# Shaping a nanobody against a bacterial DUF6876 protein

The starting design is a 116-residue nanobody (VHH), modelled against a bacterial DUF6876 domain-containing protein.

Target sequence: MQTTDINGNTELKTALAGFQGSEQYYRHWLRNIVYTEGVKYLADTAGAYWLIDIVASAQSVPQLKGESFQTWILDVYPDHHAKVYATDGNTTTLYSQEIPYTDFPLDSIKLFLADNVLLLPSEY

Starting nanobody: QLQLVESGGGLVQAGGSLRLSCTASGSTDIMGWFRQGPGKEREFVAYIIIGVSITYYADSVKGRFTISRDNAKNTLYLQMNSLKSEDTAVYYCAAYDYYTVDKPVWGKGTRVTVSS

Modelled complex:
Amino acid sequence: MQTTDINGNTELKTALAGFQGSEQYYRHWLRNIVYTEGVKYLADTAGAYWLIDIVASAQSVPQLKGESFQTWILDVYPDHHAKVYATDGNTTTLYSQEIPYTDFPLDSIKLFLADNVLLLPSEY
Amino acid sequence: QLQLVESGGGLVQAGGSLRLSCTASGSTDIMGWFRQGPGKEREFVAYIIIGVSITYYADSVKGRFTISRDNAKNTLYLQMNSLKSEDTAVYYCAAYDYYTVDKPVWGKGTRVTVSS
């Protein structure tokens, strides 16, 4: 029997790795990005639409304008606080946001934003 | 149907303060304030991602405006301090539910006029 804890979910990780591309795309309510079937699955399953919201909201900051490829990382710590941040592929952190509390089921997740499409690494 | 009722708008002198309220008739995932000044497009002001209590502000209001929410009353507040003439606008409450629509629900708006 698989036990679920705050730092990991083996079933979720396995399902995410199974997404190899996307046949349809979903537009964020701010209308500045779209996201894949894999990202929608993540958001539905983990209750993580707020992560998509953070990515979309951050696109207005000057440091991210003109960055056609961004790596987005969520790290969740044992006390349930988290940090979400973006890099430009040159290891430069361009944006960081502290999250006071989350019950997100994995200890870390990575997403790519490529030409305003938010996707899982397995879909890239 | 989700309904939003704004209140708190009015006439205020530059440098003054106002507090806007918006009560939602049901639960929402995001609530926020947008504004439309004379001859301008509607622009975002501030919003809150309710599930994680994360707030965002437009650069033009950062440090002067504070968004907050009373979860028990489904009521969103916008505290506006150090008001400037360029803050003159109709302020709209908006709410969004991840699962039911791909469009925000909008209130009717409340007018804020900042006199110099």

Residues are numbered sequentially along each chain, not by an antibody scheme. Every structure here, and every judgment of whether a swap helps, harms or preserves binding, is computed rather than measured.

The nanobody sits across a target loop and a helical stretch. Binder Ile30, Tyr47 and Tyr96 gather around the loop's Trp29, and Tyr47 also touches target Leu30 and hydrogen-bonds to target Ser57. Along the helix, binder Ile49 lies against target Trp50 and Asp53, and binder Tyr56 against target Ile54 and Ser57. Binder Tyr98 meets target Tyr49 and Asp53, hydrogen-bonding to the latter. Toward a target strand, binder Val52 spans target Trp50 and Ile99, while the binder's own Ile54 rests on target Gln97 and Ile99.

All swaps are in the binder, and each design is made from and compared with the parent sequence, the best one so far.

## 1. Gly51→Ala

Is binding to the target worse or better with Gly51→Ala?

Prediction: Much better. Glycine has no lasting contact with the target, whereas alanine rests against target Trp50. Its methyl group probably adds nonpolar contact with the indole ring, and may also steady a flexible backbone. Ala51 joins the parent sequence.

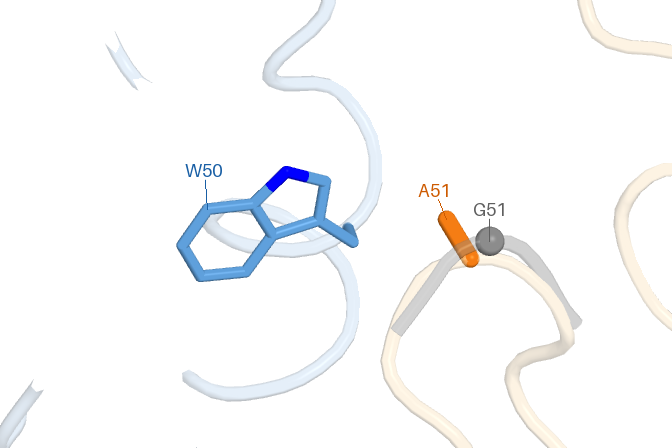
Gly51→Ala beside target Trp50, with the old side chain in gray, the new one in orange and target residues in blue. Dashes in these pictures mark polar contacts in a single prediction; some don't hold up in repeat predictions, and the text doesn't count them.

## 2. Asp29→Ser and Thr100→Tyr

What is the call on Asp29→Ser with Thr100→Tyr: keep, cut, or indifferent?

Prediction: Keep; modelled binding improves. Neither position touches the target steadily, before or after. Elsewhere, binder Ile30 now reaches target Asp53, binder Tyr98 hydrogen-bonds to target His28, and binder Tyr99 meets target Tyr49. The effect may be indirect, through a resettling of the binder's loops, and neither swap can be credited alone. Both carry forward.

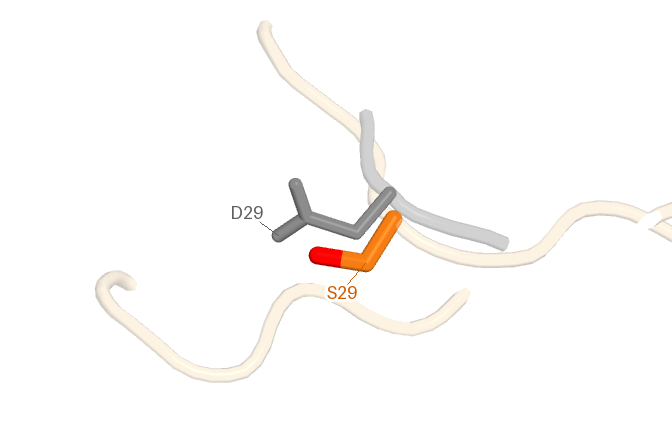
Asp29→Ser, with no target residue near enough to be drawn.

## 3. Val52→Trp

Could Val52→Trp give the binder a tighter hold on the target?

Prediction: No, a far looser hold is expected. Valine fits against target Trp50 and Ile99, but with tryptophan the binder cannot be placed reliably. The large double ring probably needs more room than this spot offers. Val52 stays.

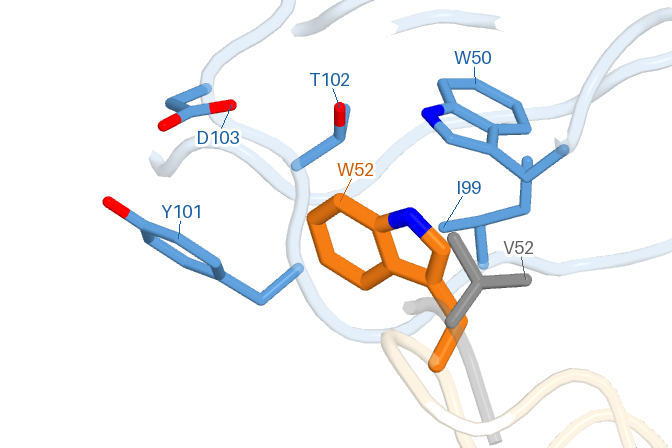
Val52→Trp laid onto the parent's pose, with target Trp50, Ile99 and Tyr101.

## 4. Ile30→Thr

Should I prioritize Ile30→Thr when choosing which binders to make?

Prediction: No, deprioritize it; computed binding falls sharply. Isoleucine lies against target Trp29 and Asp53. Threonine still touches the first and hydrogen-bonds to the second. Binder Phe34 and Pro104 also reach target Trp29, and binder Tyr56 bonds to target Tyr95. These gains do not explain the result, though the larger nonpolar side chain may simply cover the tryptophan better.

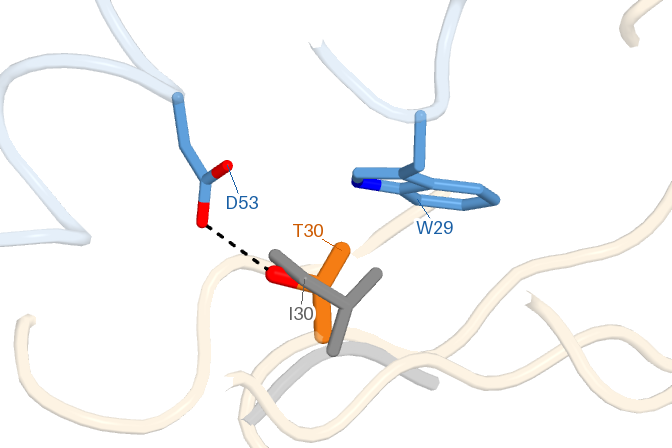
Ile30→Thr with target Trp29 and Asp53.

## 5. Tyr56→His

Is binding worse or better with Tyr56→His?

Prediction: Much worse. In the parent sequence, binder Tyr56 leans on target Ser57. The histidine design has no dependable pose, so its contacts cannot be read. A smaller, more polar ring may fail to fill the space that tyrosine occupies.

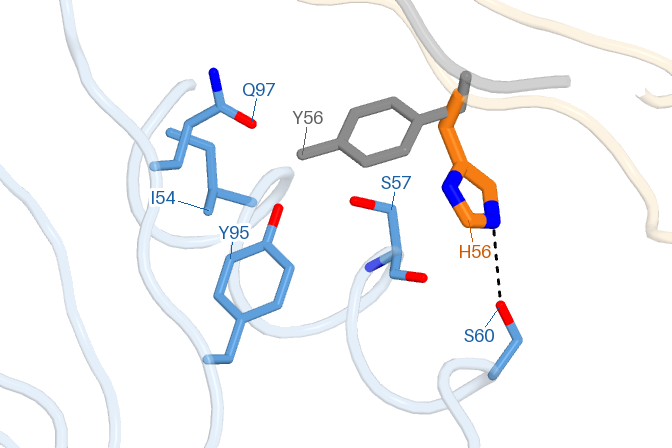
Tyr56→His among target Ile54, Ser57, Tyr95 and Gln97.

## 6. Ile54→Thr

Give me a call on Ile54→Thr: keep, cut, or indifferent?

Prediction: Cut; modelled binding worsens greatly. Binder Ile54 rests against target Gln97, and threonine trades that contact for a hydrogen bond to the same residue. Polar groups must give up bonds to water to pair with each other, so the new bond probably does not repay the lost packing.

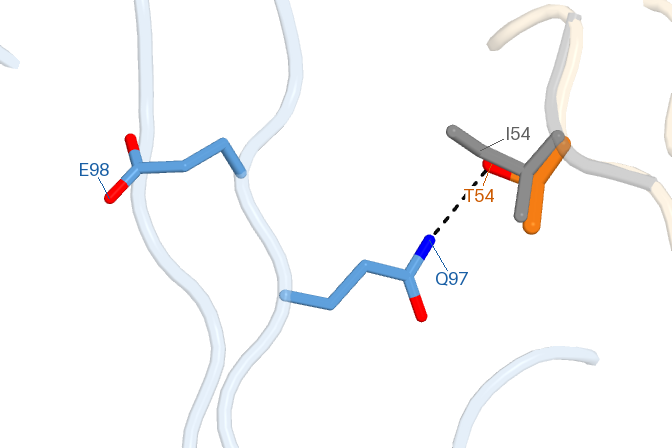
Binder Ile54→Thr beside target Gln97 and Glu98.

## 7. Ile30→Ser and Ala51→Ser

Could Ile30→Ser with Ala51→Ser tighten the binder's hold?

Prediction: No, the computed hold is far looser. In the parent sequence, binder Ile30 touches target Trp29 and Asp53, and binder Ala51 touches target Trp50. With both serines, no trustworthy arrangement emerges. Each swap puts a hydroxyl where a nonpolar group meets a tryptophan, a plausible cost, but their effects cannot be separated.

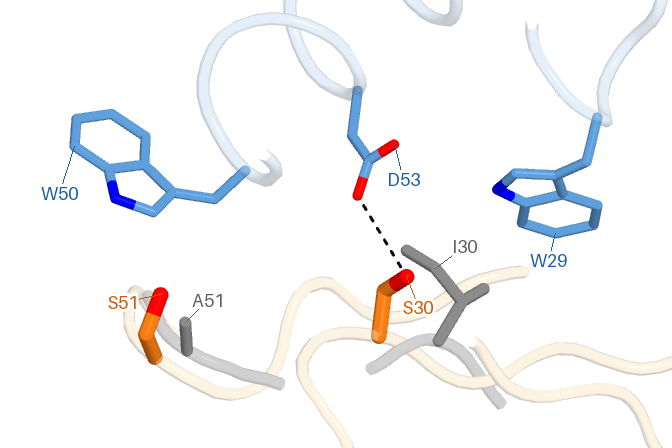
Ile30→Ser and Ala51→Ser with target Trp29, Trp50 and Asp53.

## 8. Asp102→Glu

Should I prioritize Asp102→Glu when choosing which binders to make?

Prediction: Yes, prioritize it; computed binding rises. The swap keeps the negative charge and lengthens the side chain by one carbon. Neither residue makes a persistent contact with the target, so the contacts leave the gain unexplained. Glu102 enters the parent sequence.

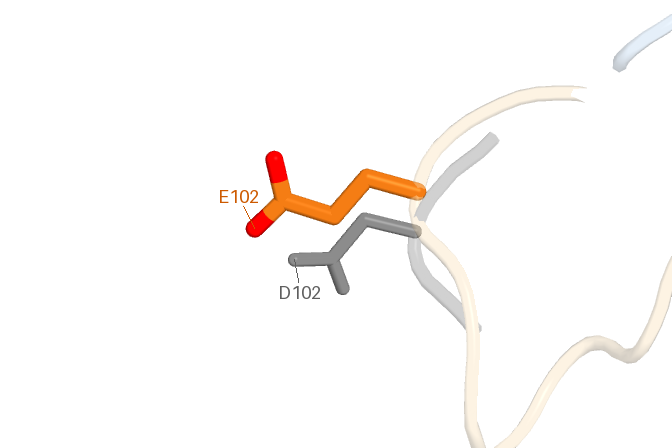
Asp102→Glu, with no target residue close enough to show.

## 9. Ala51→Met

Is binding to the target worse or better with Ala51→Met?

Prediction: Much worse. Methionine touches target Trp50 as alanine does, but binder Tyr98 loses its hydrogen bond to target His28 and its contact with target Trp29. The longer side chain may nudge the binder out of place. Since alanine beats both glycine and methionine, a methyl group seems about the size this spot accepts.

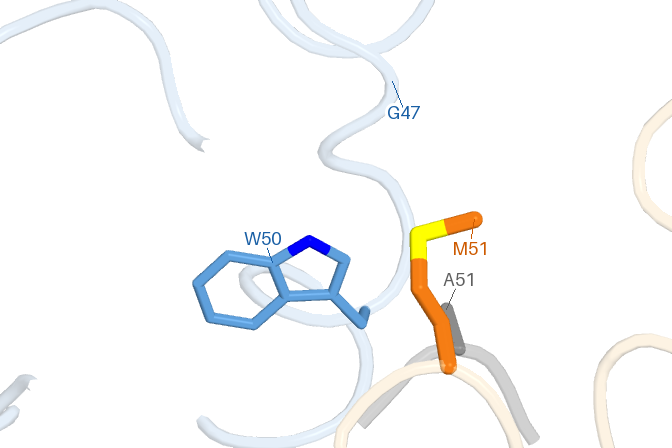
Ala51→Met near target Gly47 and Trp50.

## 10. Ile54→Asp and Tyr98→Glu

What is the call on Ile54→Asp with Tyr98→Glu: keep, cut, or indifferent?

Prediction: Cut; expected binding drops steeply. In the parent sequence, binder Ile54 meets target Gln97, while binder Tyr98 lies against target Trp29, Tyr49 and Asp53 and hydrogen-bonds to target His28 and Asp53. The new design's placement is uncertain. Glutamate removes a well-connected ring and might repel target Asp53, but position 54 is already sensitive in design 6, so either swap or both could be responsible.

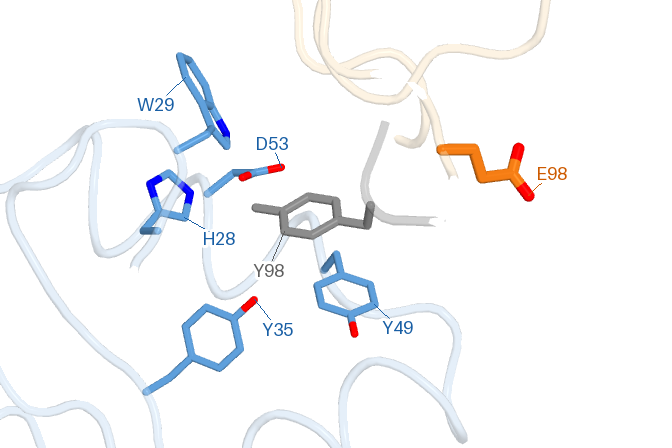
Tyr98→Glu laid onto the parent's pose, with target His28, Trp29, Tyr49 and Asp53.

## 11. Tyr96→His

Could Tyr96→His give the binder a tighter hold?

Prediction: No, the modelled hold is looser. Histidine keeps tyrosine's contact with target Trp29, but the binder shifts. Binder Tyr47 and Tyr98 leave that tryptophan, and Tyr98 loses its bond to target His28. New contacts, including a hydrogen bond from binder Ser29 to target Asp53, apparently do not compensate. Tyrosine's larger ring may help seat its neighbours around the target loop.

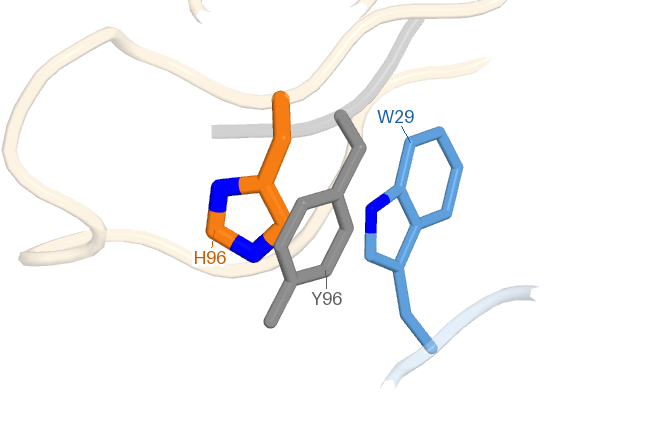
Tyr96→His beside target Trp29.

## 12. Val52→Trp and Tyr96→Pro

Should I prioritize a design with Val52→Trp and Tyr96→Pro?

Prediction: No, deprioritize it; computed binding falls a long way. Binder Val52 normally meets target Trp50 and Ile99, and binder Tyr96 meets target Trp29. After the swaps, the model finds no convincing pose. Val52→Trp does that alone in design 3, so this pair says little about proline.

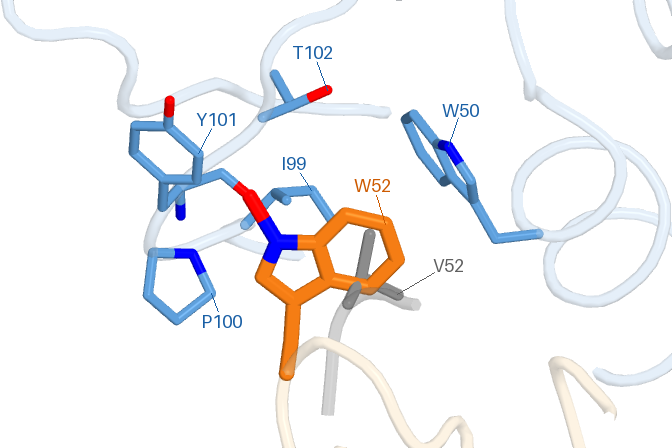
Val52→Trp with target Trp50, Ile99, Pro100 and Tyr101.

## 13. Tyr47→Phe

Is binding worse or better with Tyr47→Phe?

Prediction: Worse. Phenylalanine keeps the ring against target Trp29 but lacks the hydroxyl that hydrogen-bonds to target Ser57. Because that group is the only chemical difference, the comparison suggests that this hydrogen bond is worth having. Tyr47 stays.

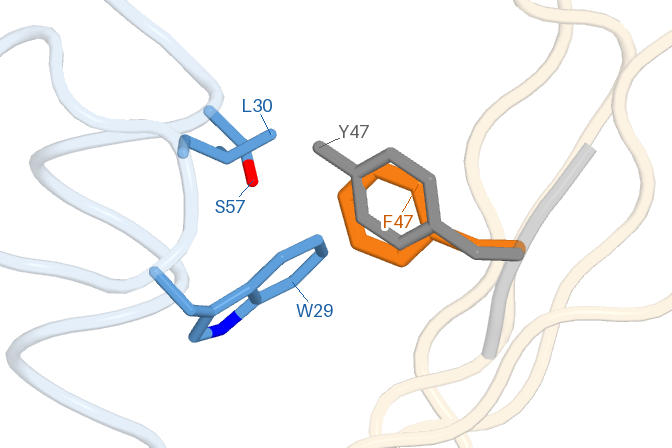
Tyr47→Phe with target Trp29, Leu30 and Ser57.

## 14. Tyr96→Pro

Give me a call on Tyr96→Pro alone: keep, cut, or indifferent?

Prediction: Cut; modelled binding is far weaker. Proline still touches target Trp29, and binder Phe34 joins it there. However, binder Tyr98 loses its bond to target His28 and its packing against target Trp29 and Asp53. As with histidine, removing the tyrosine seems to unseat binder Tyr98, and proline's constrained backbone may add to the disruption.

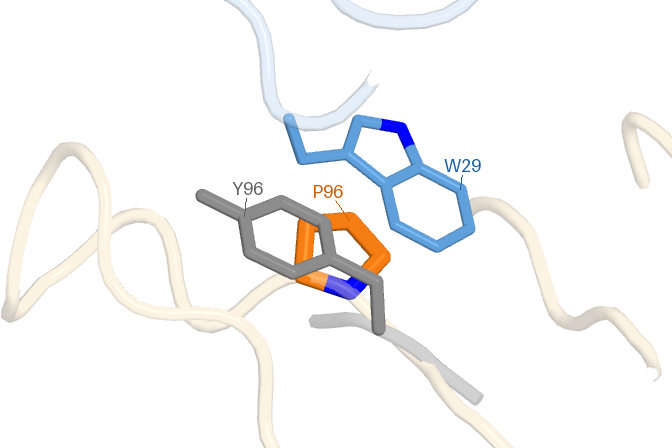
Tyr96→Pro beside target Trp29.

## 15. Ile30→Leu and Tyr99→Ala

Could Ile30→Leu with Tyr99→Ala tighten the hold on the target?

Prediction: No, a much looser hold is expected. Leucine retains isoleucine's contacts with target Trp29 and Asp53, while alanine gives up tyrosine's contact with target Tyr49. Binder Tyr98 also leaves target Trp29 as binder Phe34 and Pro104 arrive there. The missing aromatic ring could matter, as could leucine's different branching; neither swap is tested alone.

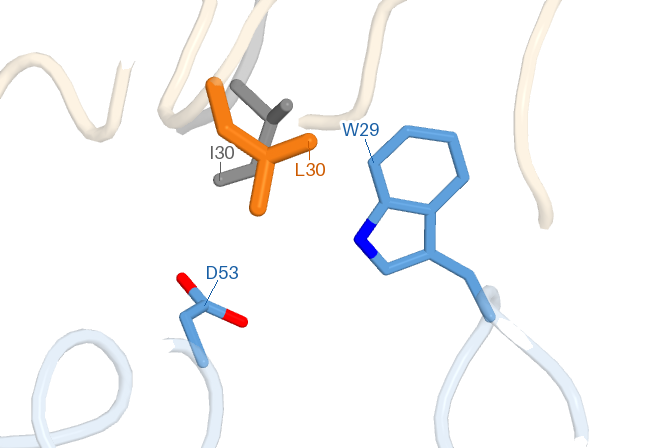
Ile30→Leu with target Trp29 and Asp53.

## 16. Ile49→Asn

Should I prioritize Ile49→Asn when choosing which binders to make?

Prediction: No, deprioritize it; computed binding falls sharply. Binder Ile49 sits against Trp50, Asp53 and Ile54 on the target helix. With asparagine, the binder's position is too uncertain to interpret. The two side chains are broadly similar in size, so the likely problem is a polar amide on a largely nonpolar patch.

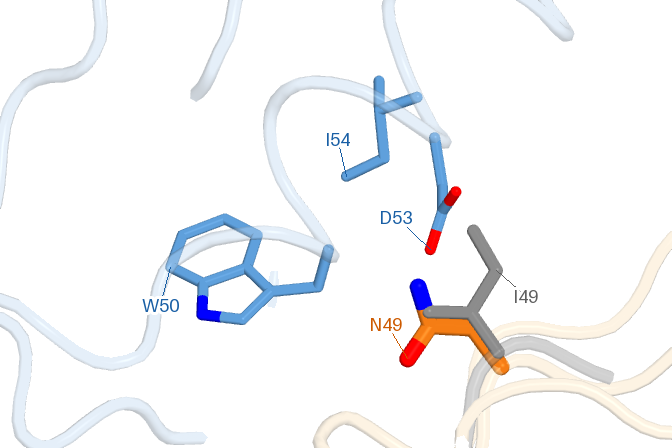
Ile49→Asn laid onto the parent's pose, with target Trp50, Asp53 and Ile54.

## 17. Ile30→Tyr and Tyr96→Lys

Is binding worse or better with Ile30→Tyr and Tyr96→Lys together?

Prediction: Much worse. The new tyrosine still meets target Trp29 and Asp53, but lysine loses position 96's contact with that tryptophan. The binder shifts, pulling its Ala51 off target Trp50 and its Tyr98 away from target His28 and Trp29. Added bulk at position 30, the lost ring at 96, or both may drive the movement.

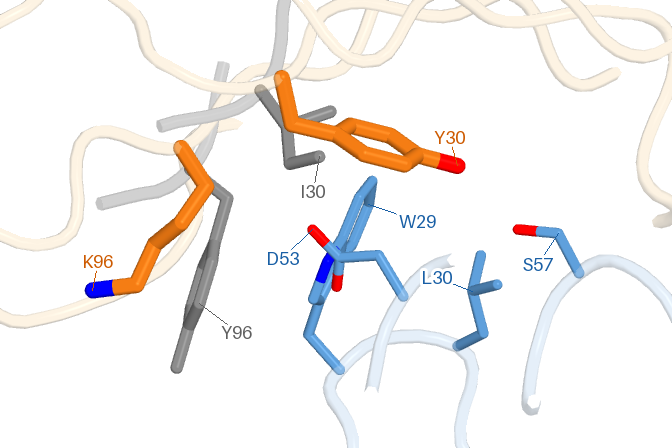
Ile30→Tyr and Tyr96→Lys with target Trp29, Leu30, Asp53 and Ser57.

## 18. Tyr56→Arg

What is the call on Tyr56→Arg: keep, cut, or indifferent?

Prediction: Cut; modelled binding worsens greatly. Arginine preserves the contact with target Ser57 and adds hydrogen bonds to it and to target Tyr95. Meanwhile, target Trp29 loses binder Tyr98 and picks up binder Phe34 and Pro104. A flexible, charged chain may seat the binder less well than a flat ring, despite the extra bonds.

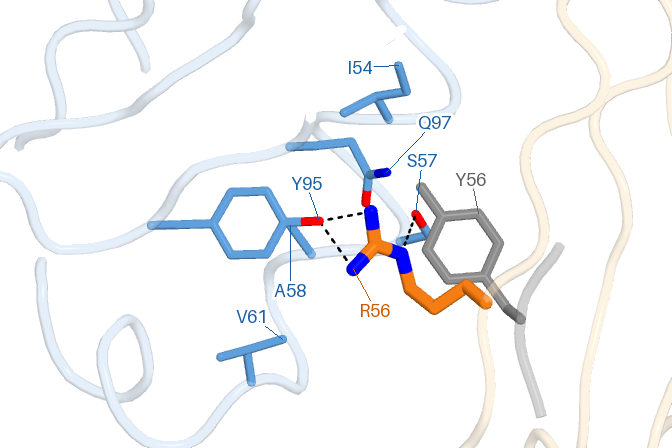
Tyr56→Arg among target Ile54, Ser57, Tyr95 and Gln97.

## 19. Tyr56→Gln

Could Tyr56→Gln give the binder a tighter hold on the target?

Prediction: No, the computed hold is far looser. Glutamine gives up the contact with target Ser57 and hydrogen-bonds to target Tyr95 and Gln97, while binder Tyr47 and Tyr98 both leave target Trp29. Histidine, arginine and glutamine all fare poorly here, which points to the loss of tyrosine's broad ring more than to charge.

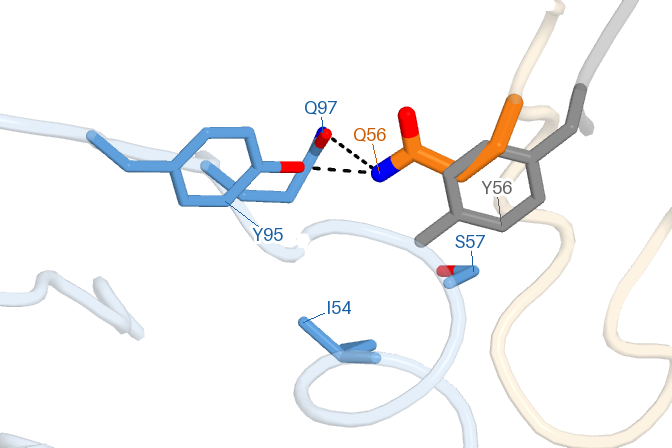
Tyr56→Gln with target Ile54, Ser57, Tyr95 and Gln97.

## The resulting nanobody

Design 8 is the best overall, carrying Gly51→Ala, Asp29→Ser, Thr100→Tyr and Asp102→Glu. It is predicted to bind far better than the starting design, and its interface is modelled with confidence.

Final sequence: QLQLVESGGGLVQAGGSLRLSCTASGSTSIMGWFRQGPGKEREFVAYIIIAVSITYYADSVKGRFTISRDNAKNTLYLQMNSLKSEDTAVYYCAAYDYYYVEKPVWGKGTRVTVSS

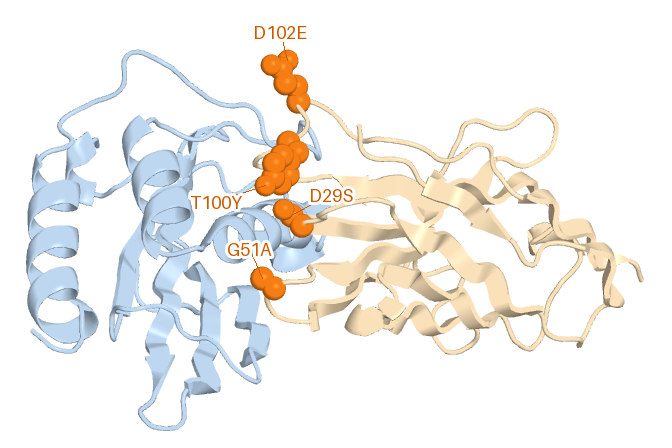
The final complex, with the target in pale blue, the binder in pale orange and side chains that differ from the start as orange spheres.

## What this target wants from a binder

The predictions favor well-fitted nonpolar and aromatic side chains around two target tryptophans. At target Trp29, they favor binder Ile30, Tyr96 and Tyr47, whose hydroxyl also bonds to target Ser57. At target Trp50, they favor aliphatic residues: isoleucine at binder position 49, a small alanine at 51 and a compact valine at 52. Nonpolar binder Ile54 and aromatic binder Tyr56 extend the interface to target Gln97 and Ser57, respectively.

Binder Tyr98 links the target's loop and helix, and its contacts erode in many poorer designs. It looks worth keeping, as does binder Tyr99 against target Tyr49, although neither is swapped alone. Binder Ser29 and Tyr100 as a pair, and Glu102, are favored without steadily touching the target.

The predictions argue against bulk at binder positions 51 and 52, polar replacements for the isoleucines at 30, 49 and 54, and giving up the tyrosines at 47, 56 and 96. They also disfavor trading a well-packed side chain for a new hydrogen bond, an exchange that lowers modelled binding at positions 30, 54 and 56.